The target is a DUF3791 domain-containing protein from Erysipelothrix.

Target sequence: MEWYMSVGSFPDREDLVATIFYQSKTIVEVSQENGFFEVCFYENDNKSYPLDEVLEMLDKAKKKLYRLRLDDK

Starting nanobody, numbered sequentially along the chain: QVQLQESGGGLVQPGGSLRLSCAASGSSSGDYPYGWYRQAPGKQREQVATIGDDGTIYYADSVKGRFTISRDNAKNTVYLQMNSLKPEDTAVYYCNAMVPDDDDYYQMSWGQGTQVTVSS

This is the structural model for those sequences.
């Protein structure tokens, strides 16, 4: 399992964060607690990843966070 | 829902060792990804080590060669063996588990943390 995503509240955060992993390393965190979608990138030691795989994971994260916020209302 | 309990933290001298444990309990079972994270006061949270459901392991560069993550699936427990401890390792250590959900993603569960203090 190369890519996977988790969603949850971190101990230091007040809203849900979607975390995207590649081979168990955190690559990005996606959140919307500021009223719009944001992405936080982590250092990757100049590694690169296939563009379409990254786009797919980011889209998945955004859609999941959006759906969870709607259900929370 | 899985619940996580960390143990094994404490005060230790530089160069010492500690073994953290994270016991999972609840209705969940299986080979979930687990992680150890740490946060020192006023600092950003850092991913220390993560073990995936396929056995893939990540370590932060700051701990490679000193820390070892492992798990005992029979006990639903994950461990972090910390050797050659340094003052910079002082932090609250949290474990997490990533439990599968319906939409091909994981839901994160967190423990409450255990304090590790490395001081001479």
């Amino acid at each position: 399992m190369e890519w996977y995503m988790s969603v949850g509240s971190f101990p230091d955060r007040e809203d849900l964060v979607a975390t995207i992993f590649y081979q168990s390393k955190t690559i990005v965190e996606v959140s919307q607690e500021n009223g719009f979608f944001e992405v936080c990138f982590y250092e990757n030691d100049n590694k690169s990843y296939p563009l379409d795989e990254v786009l797919e994971m980011l889209d998945k994260a955004k859609k999941k966070l959006y759906r969870l916020r709607l259900d929370d209302k | 829902q899985v619940q996580l309990q960390e143990s094994g933290g404490g005060l230790v001298q530089p160069g010492g060792s500690l073994r953290l444990s994270c016991a999972a309990s609840g209705s969940s079972s299986g080979d979930y990804p687990y992680g150890w994270y740490r946060q020192a006061p006023g600092k950003q949270r850092e991913q220390v080590a993560t073990i995936g459901d396929d056995g893939t392991i990540y370590y932060a560069d700051s701990v490679k060669g000193r820390f070892t993550i492992s798990r005992d699936n029979a006990k639903n427990t994950v461990y972090l063996q910390m050797n050659s401890l340094k003052p910079e390792d002082t932090a609250v250590y949290y474990c997490n588990a990533m439990v599968p959900d319906d939409d091909d993603y994981y839901q994160m569960s967190w423990g409450q943390g255990t304090q590790v203090t490395v001081s001479s």

Every structure and binding effect described here is predicted by computation, and none has been measured.

## Design 1: Tyr58Trp/Tyr106Val

Tyr58Trp/Tyr106Val produces much weaker predicted binding. In the starting binder, Tyr58 of CDR2 rests against target Ser24 and Lys25. Tyr106 of CDR3 lies over target Tyr4 and Ser6, while its backbone hydrogen-bonds to that of Met5 and Val7, as neighboring β-strands do. The double mutant cannot be placed reliably on the target, and neither mutation can be blamed individually. Both are discarded.

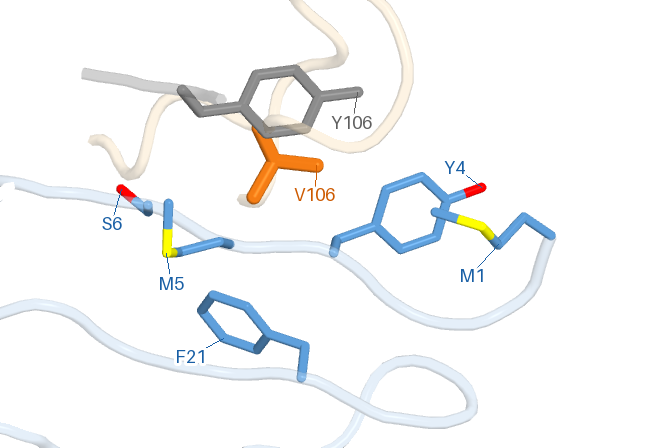
Tyr106Val near target Tyr4, Met5 and Ser6, with the old side chain in gray, the new one in orange and target residues in blue. Each close-up shows one of several predicted models, with close polar atoms joined by dashes; the text counts only contacts that most of the models share.

## Design 2: Tyr105Trp

The computed outcome of Tyr105Trp is an improvement in binding. In CDR3, Tyr105 touches target Met5 and Val7 and hydrogen-bonds to Lys64. Tryptophan gives up the hydrogen bond but keeps all three neighbors, and it also reaches Ser6, Ala18 and the helical residues Lys60 and Ala61. The larger ring probably fills the space between the target's sheet and helix more completely, burying more nonpolar surface. This design becomes the parent sequence.

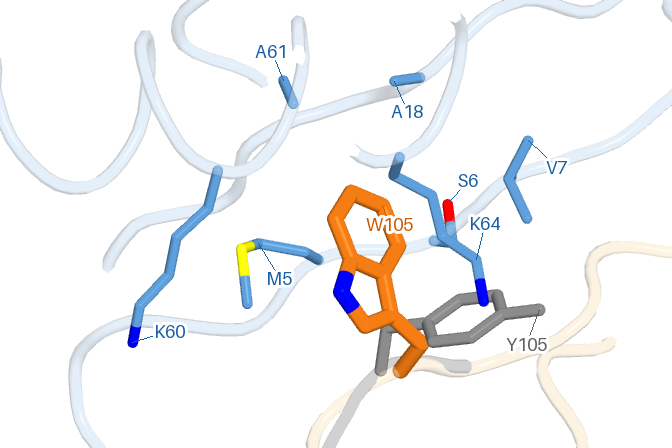
Tyr105Trp among target Met5, Val7, Ala18, Lys60, Ala61 and Lys64.

## Design 3: Tyr58Leu

For the Tyr58Leu variant, the predicted strength of binding shrinks. Leucine keeps the contact with target Lys25 but loses Ser24. The binder's framework residue Gln47 also loses its packing against target Lys25 and Thr26 and a hydrogen bond to Thr26. In this background, the tyrosine may help to seat the neighboring framework. The parent sequence is retained.

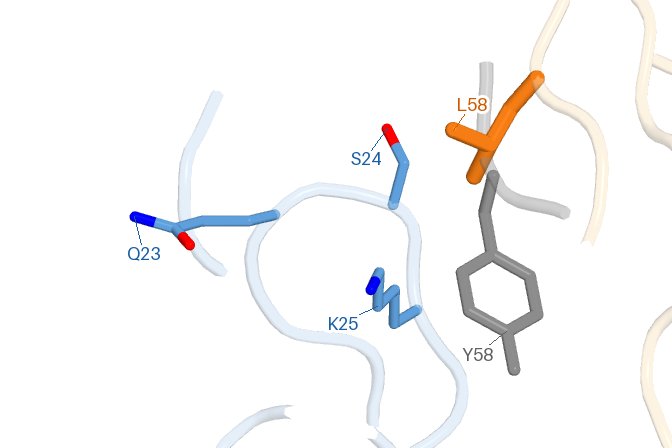
Tyr58Leu beside target Gln23, Ser24 and Lys25.

## Design 4: Pro33Gly/Tyr106His

The binder carrying Pro33Gly/Tyr106His underperforms the parent sequence in modelled binding. Pro33 of CDR1 only grazes target Tyr4, and glycine makes no lasting contact. His106 preserves the backbone pairing and adds a hydrogen bond to the backbone of target Met5, though it no longer packs against that residue. Glycine may loosen CDR1, but the two effects cannot be separated, and neither mutation is kept.

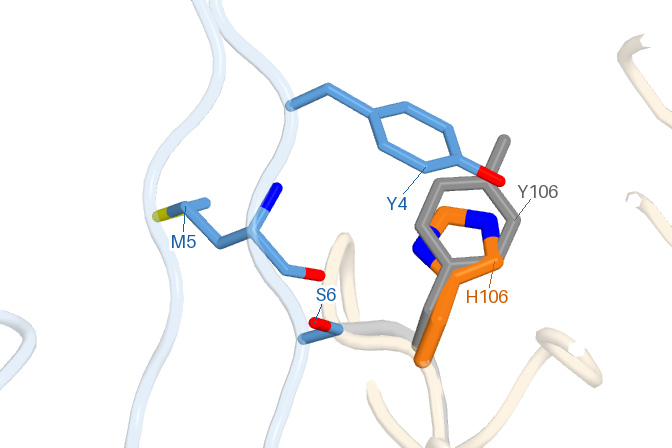
Tyr106His with target Tyr4, Met5 and Ser6.

## Design 5: Asp102Leu/Met108Ser

The binder is changed by Asp102Leu/Met108Ser, and predicted binding is impaired. Both positions are in CDR3. Leucine cannot replace the salt bridge from Asp102 to target Lys64. Ser108 keeps the backbone bond to target Val7 and hydrogen-bonds to Ser6, but it is too short to reach Phe10 and Phe21 as methionine does. The binder's Trp105 also loses part of its packing. Either mutation could be responsible, and both are dropped.

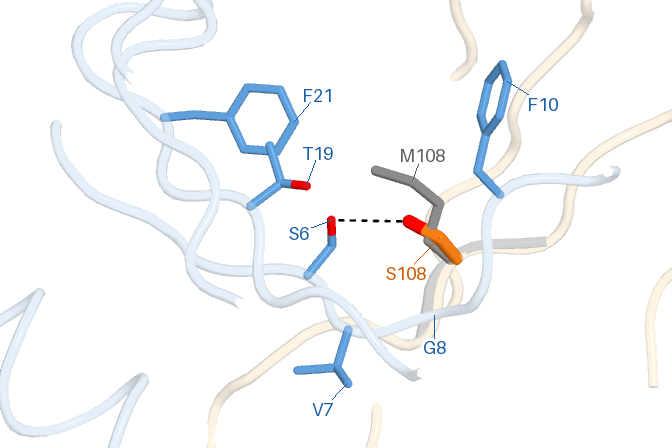
Met108Ser near target Ser6, Val7, Phe10 and Phe21.

## Design 6: Tyr106Ile

Variant Tyr106Ile has far lower predicted affinity than the parent sequence. Tyrosine covers target Tyr4, Met5 and Ser6, whereas the isoleucine variant yields no reliable complex. Isoleucine, like the valine of design 1, branches at the β-carbon. Such residues usually suit strands, but here bulk so close to the backbone may interfere with pairing to the target. Tyrosine stays.

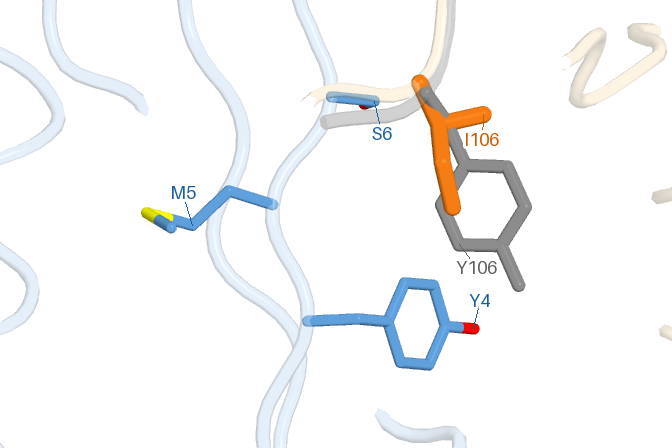
Tyr106Ile beside target Tyr4, Met5 and Ser6.

## Design 7: Tyr58His

Tyr58His produces weaker binding in the prediction. The smaller, more polar ring loses target Lys25 and only brushes Ser24. As in design 3, the binder's Gln47 loses contacts with target Lys25 and Thr26, which suggests that these two binder positions act together. The mutation is not kept.

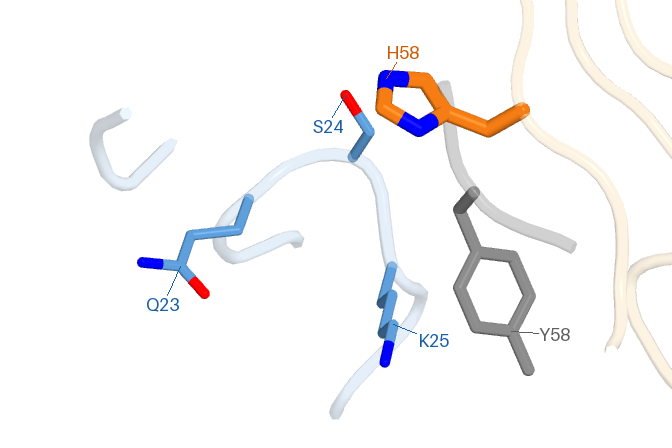
Tyr58His near target Gln23, Ser24 and Lys25.

## Design 8: Tyr106Phe

The computed outcome of Tyr106Phe is essentially no change in binding. Phenylalanine reproduces the packing against target Tyr4, Met5 and Ser6, along with the backbone bonds to Met5 and Val7. The tyrosine hydroxyl therefore appears dispensable. With nothing gained, the parent sequence stands.

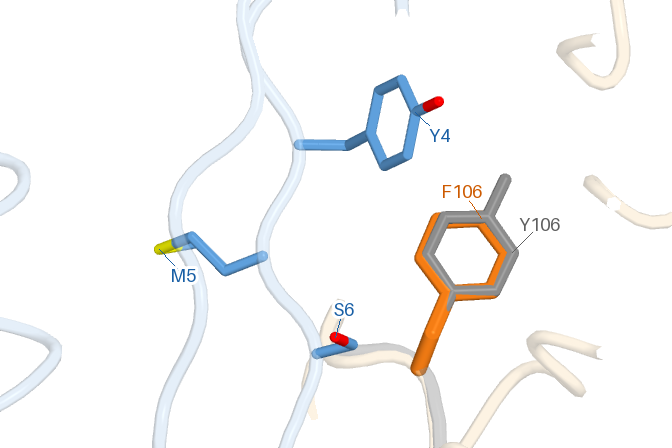
Tyr106Phe against target Tyr4, Met5 and Ser6.

## Design 9: Asp101Met/Tyr106Phe

For the Asp101Met/Tyr106Phe variant, the predicted strength of binding grows. Asp101 in CDR3 has no stable partner on the target, while methionine reaches Val7. Phe106 keeps the backbone pairing and still covers target Tyr4 and Ser6. Elsewhere, the binder's Tyr37 engages target Thr26 and Tyr42, while its Thr50 and Tyr58 slip away from Ser24.

Because Tyr106Phe alone is neutral in the same parent, the gain probably comes from Met101, which puts a flexible nonpolar chain beside a nonpolar target residue. Both mutations enter the parent sequence.

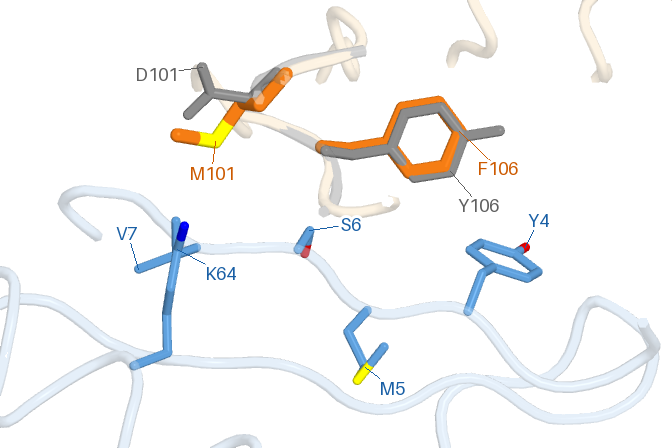
Asp101Met and Tyr106Phe with target Tyr4, Met5, Ser6, Val7 and Lys64.

## Design 10: Tyr58Trp/Trp105Ser

The binder carrying Tyr58Trp/Trp105Ser falls far below the parent sequence in modelled binding. Trp58 touches target Ser24 as well as Lys25, but Ser105 retains only Met5 from the broad sheet-and-helix site that tryptophan occupies. Emptying that site is the likelier cause, in keeping with design 2, although a cost from Trp58 cannot be excluded. Both mutations are discarded.

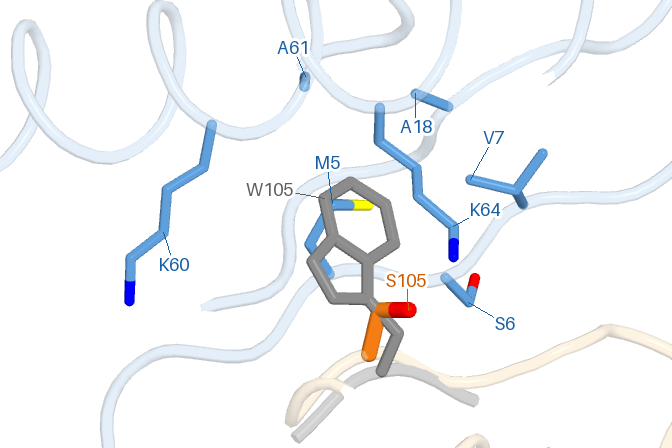
Trp105Ser amid target Met5, Val7, Ala18, Lys60, Ala61 and Lys64.

## Design 11: Tyr58His/Phe106Met

The binder is changed by Tyr58His/Phe106Met, and what follows is impaired predicted binding. His58 still touches target Lys25, but the binder's Gln47 again loses contacts in that region. Met106 maintains the backbone pairing and lies against target Met5 and Ser6, leaving the ring of Tyr4. Since Tyr58His is unfavorable alone in an earlier parent, the cost of methionine remains uncertain. Neither is carried forward.

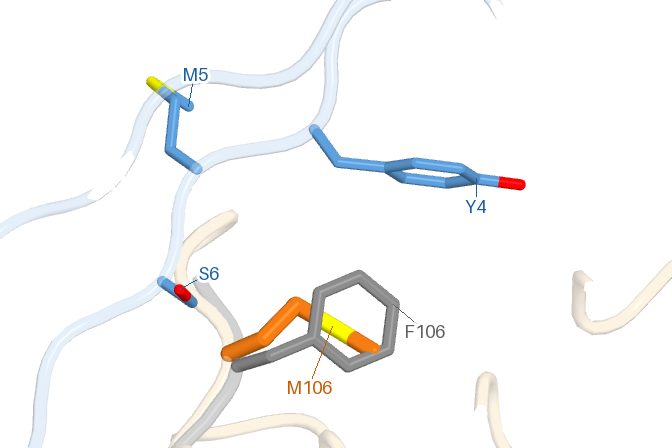
Phe106Met beside target Tyr4, Met5 and Ser6.

## Design 12: Met98Leu/Met108Glu

Variant Met98Leu/Met108Glu has a predicted affinity similar to that of the parent sequence. In CDR3, Leu98 keeps methionine's contacts with target Tyr4 and Phe21 but loses Ser6. Glu108 gives up target Phe10 and Phe21, holds the backbone bond to Val7 and hydrogen-bonds to Ser6. Position 108 can evidently accept a polar side chain, at least alongside Leu98, which might be masking a cost. The parent sequence is unchanged.

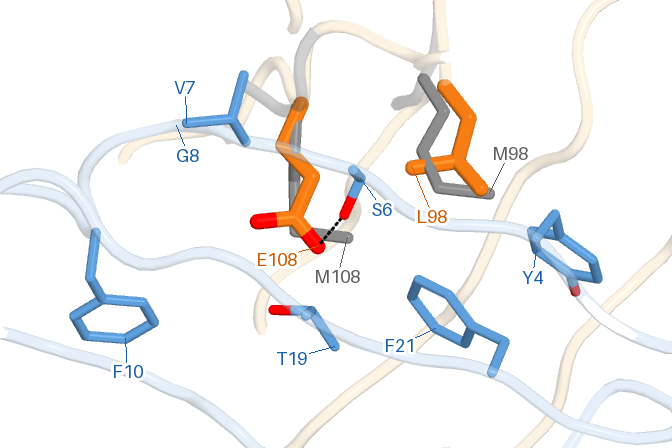
Met98Leu and Met108Glu near target Tyr4, Ser6, Phe10 and Phe21.

## Design 13: Tyr58Asn/Met101Ser

Tyr58Asn/Met101Ser produces weaker computed binding. Where tyrosine rests on target Lys25, Asn58 only skims Gln23, Ser24 and Lys25, and the binder's Gln47 again loses part of its hold. Ser101 lacks methionine's contact with target Val7. Each mutation trades nonpolar surface for a small polar group, so both may contribute. Neither is kept.

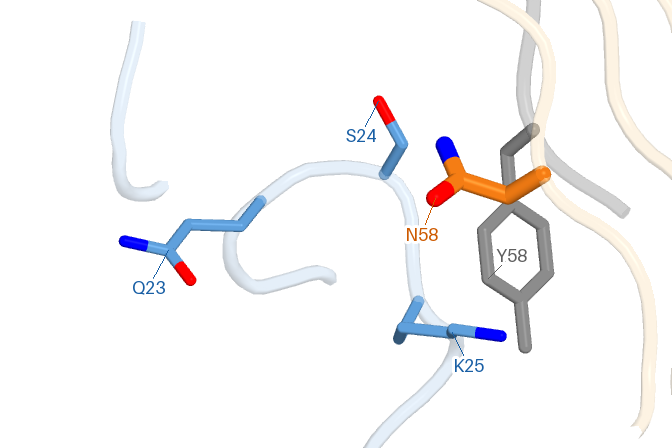
Tyr58Asn near target Gln23, Ser24 and Lys25.

## Design 14: Pro33Ile/Met98Leu

The predicted outcome of Pro33Ile/Met98Leu is an improvement in binding. Pro33 makes no persistent contact in this parent, whereas isoleucine reaches target Tyr4. Leu98 touches target Tyr4, Ser6 and Phe21, just as methionine does, and the binder's Met108 gains a contact with Thr19. The two aliphatic side chains plausibly enclose the target's Tyr4 ring more snugly, although neither is tested alone. Both join the parent sequence.

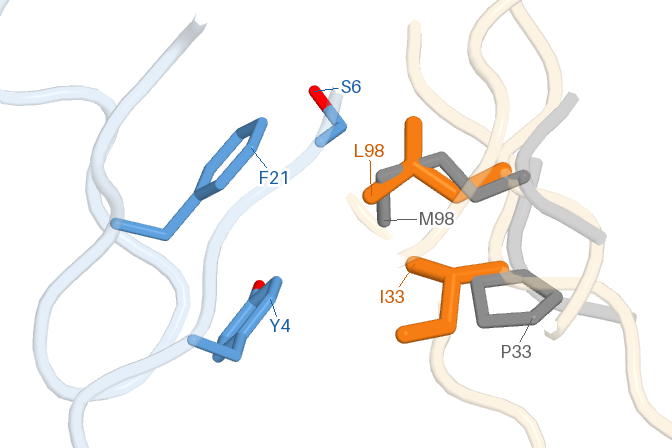
Pro33Ile and Met98Leu with target Tyr4, Ser6 and Phe21.

## Design 15: Thr50Glu/Phe106His

For the Thr50Glu/Phe106His variant, the predicted strength of binding persists. Thr50 of CDR2 lightly touches target Ser24, while glutamate rests against it and hydrogen-bonds to Tyr4. His106 keeps phenylalanine's contacts and adds a hydrogen bond to the backbone of target Met5. The new bonds may do little more than replace bonds to water. The parent sequence is retained.

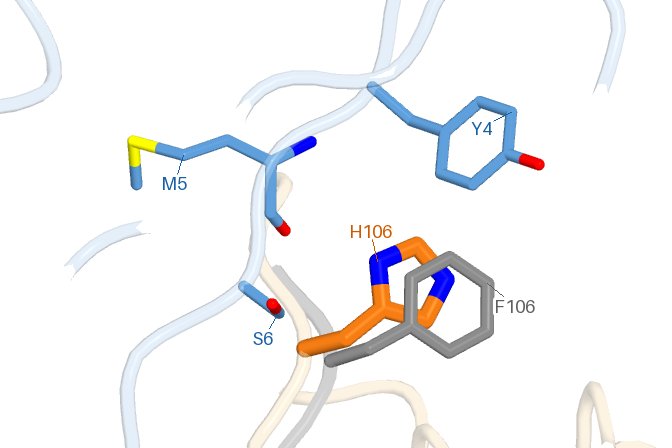
Phe106His beside target Tyr4, Met5 and Ser6.

## Design 16: Leu98Glu

The binder carrying Leu98Glu underperforms the parent sequence in modelled binding. Glutamate hydrogen-bonds to target Ser6 but abandons leucine's packing against Tyr4, Ser6 and Phe21. The binder's framework residues Tyr37 and Gln44 also lose their target contacts. A carboxylate is probably costly to bury between these aromatic rings, where methionine and leucine both fit. Leucine stays.

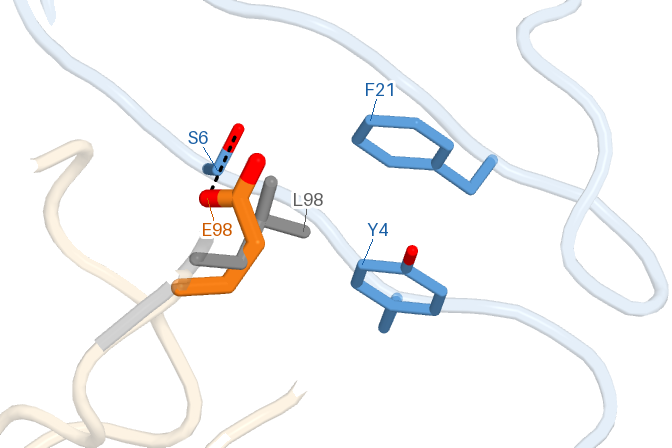
Leu98Glu among target Tyr4, Ser6 and Phe21.

## Design 17: Tyr58Leu

The binder is changed by Tyr58Leu, with no net effect on predicted binding. Tyrosine now touches only target Lys25, while leucine touches both Ser24 and Lys25. In contrast to design 3, the binder's Gln47 keeps its contacts, which may explain why the same mutation is tolerated here. A substitution's effect can thus depend on its background. Tyrosine is retained.

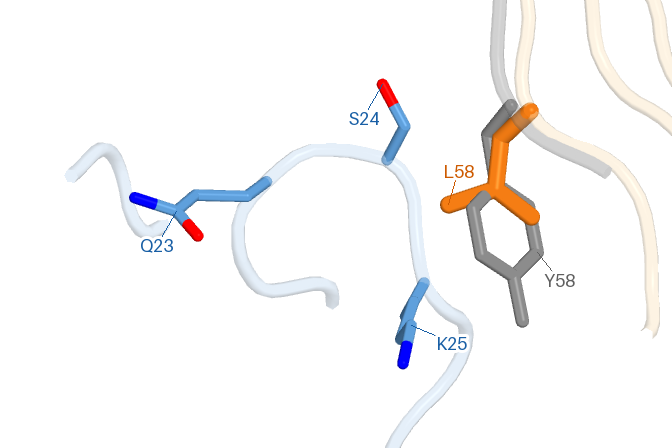
Tyr58Leu with target Gln23, Ser24 and Lys25.

## Design 18: Gly52Asn

Variant Gly52Asn has a predicted affinity similar to that of the parent sequence. Gly52 of CDR2 has no steady partner in this parent, and asparagine adds a hydrogen bond to target Ser24. As in design 15, an added polar contact brings no evident gain, perhaps because water serves this loop equally well. The mutation is not adopted.

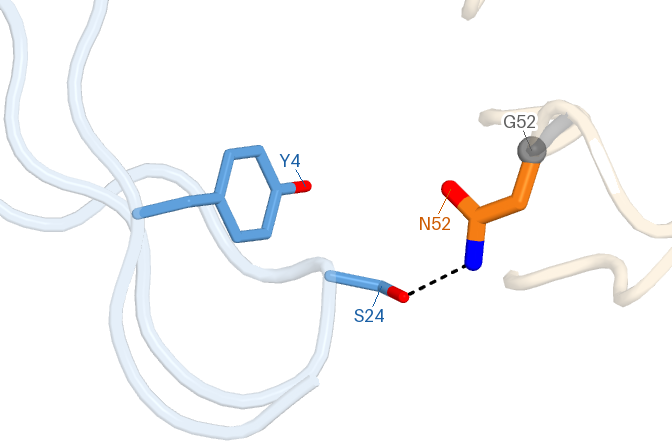
Gly52Asn near target Tyr4 and Ser24.

## What the target asks of a binder

The best sequence is design 14, which carries Pro33Ile/Met98Leu/Asp101Met/Tyr105Trp/Tyr106Phe and is predicted to bind far better than the starting nanobody.

Final sequence: QVQLQESGGGLVQPGGSLRLSCAASGSSSGDYIYGWYRQAPGKQREQVATIGDDGTIYYADSVKGRFTISRDNAKNTVYLQMNSLKPEDTAVYYCNALVPMDDDWFQMSWGQGTQVTVSS

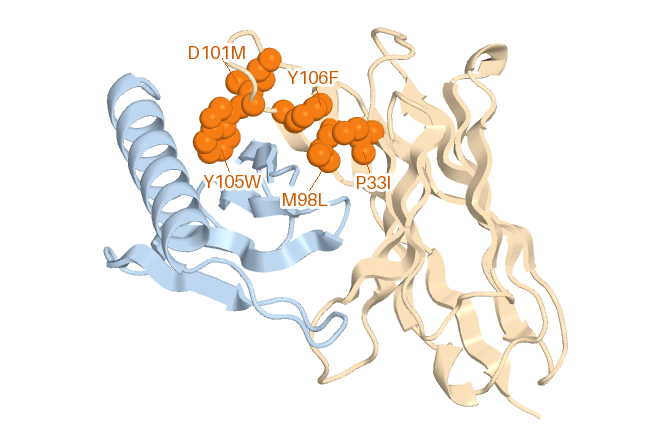
The whole final complex, with the target in pale blue, the binder in pale orange and side chains that differ from the start as orange spheres.

The predictions favor a CDR3 that pairs, through the backbone of positions 106 and 108, with target Met5 and Val7. Around this pairing, they favor tryptophan at 105 between the target's sheet and helix, an aromatic ring at 106, and nonpolar side chains at 33 and 98 around target Tyr4 and Phe21. Methionine appears useful at 101, although its contact with target Val7 is not evident in the final model. Position 108 seems more permissive, and the binder's Asp103 supplies a salt bridge to target Lys64.

The framework carries much of the remaining interface. The binder's Arg45 forms salt bridges with target Asp12 and Glu29, its Trp110 covers Phe10 and Pro11, and its Tyr37 and Gln47 hydrogen-bond to Thr26. These positions are not varied, so their best side chains are unknown. Nearby, tyrosine is the most dependable choice at binder position 58, with leucine tolerated in the final background.

The predictions disfavor β-branched residues at 106, a small residue at 105, a negative charge at 98 and smaller polar residues at 58. Overall, they reward nonpolar packing around the paired strand more than additional hydrogen bonds.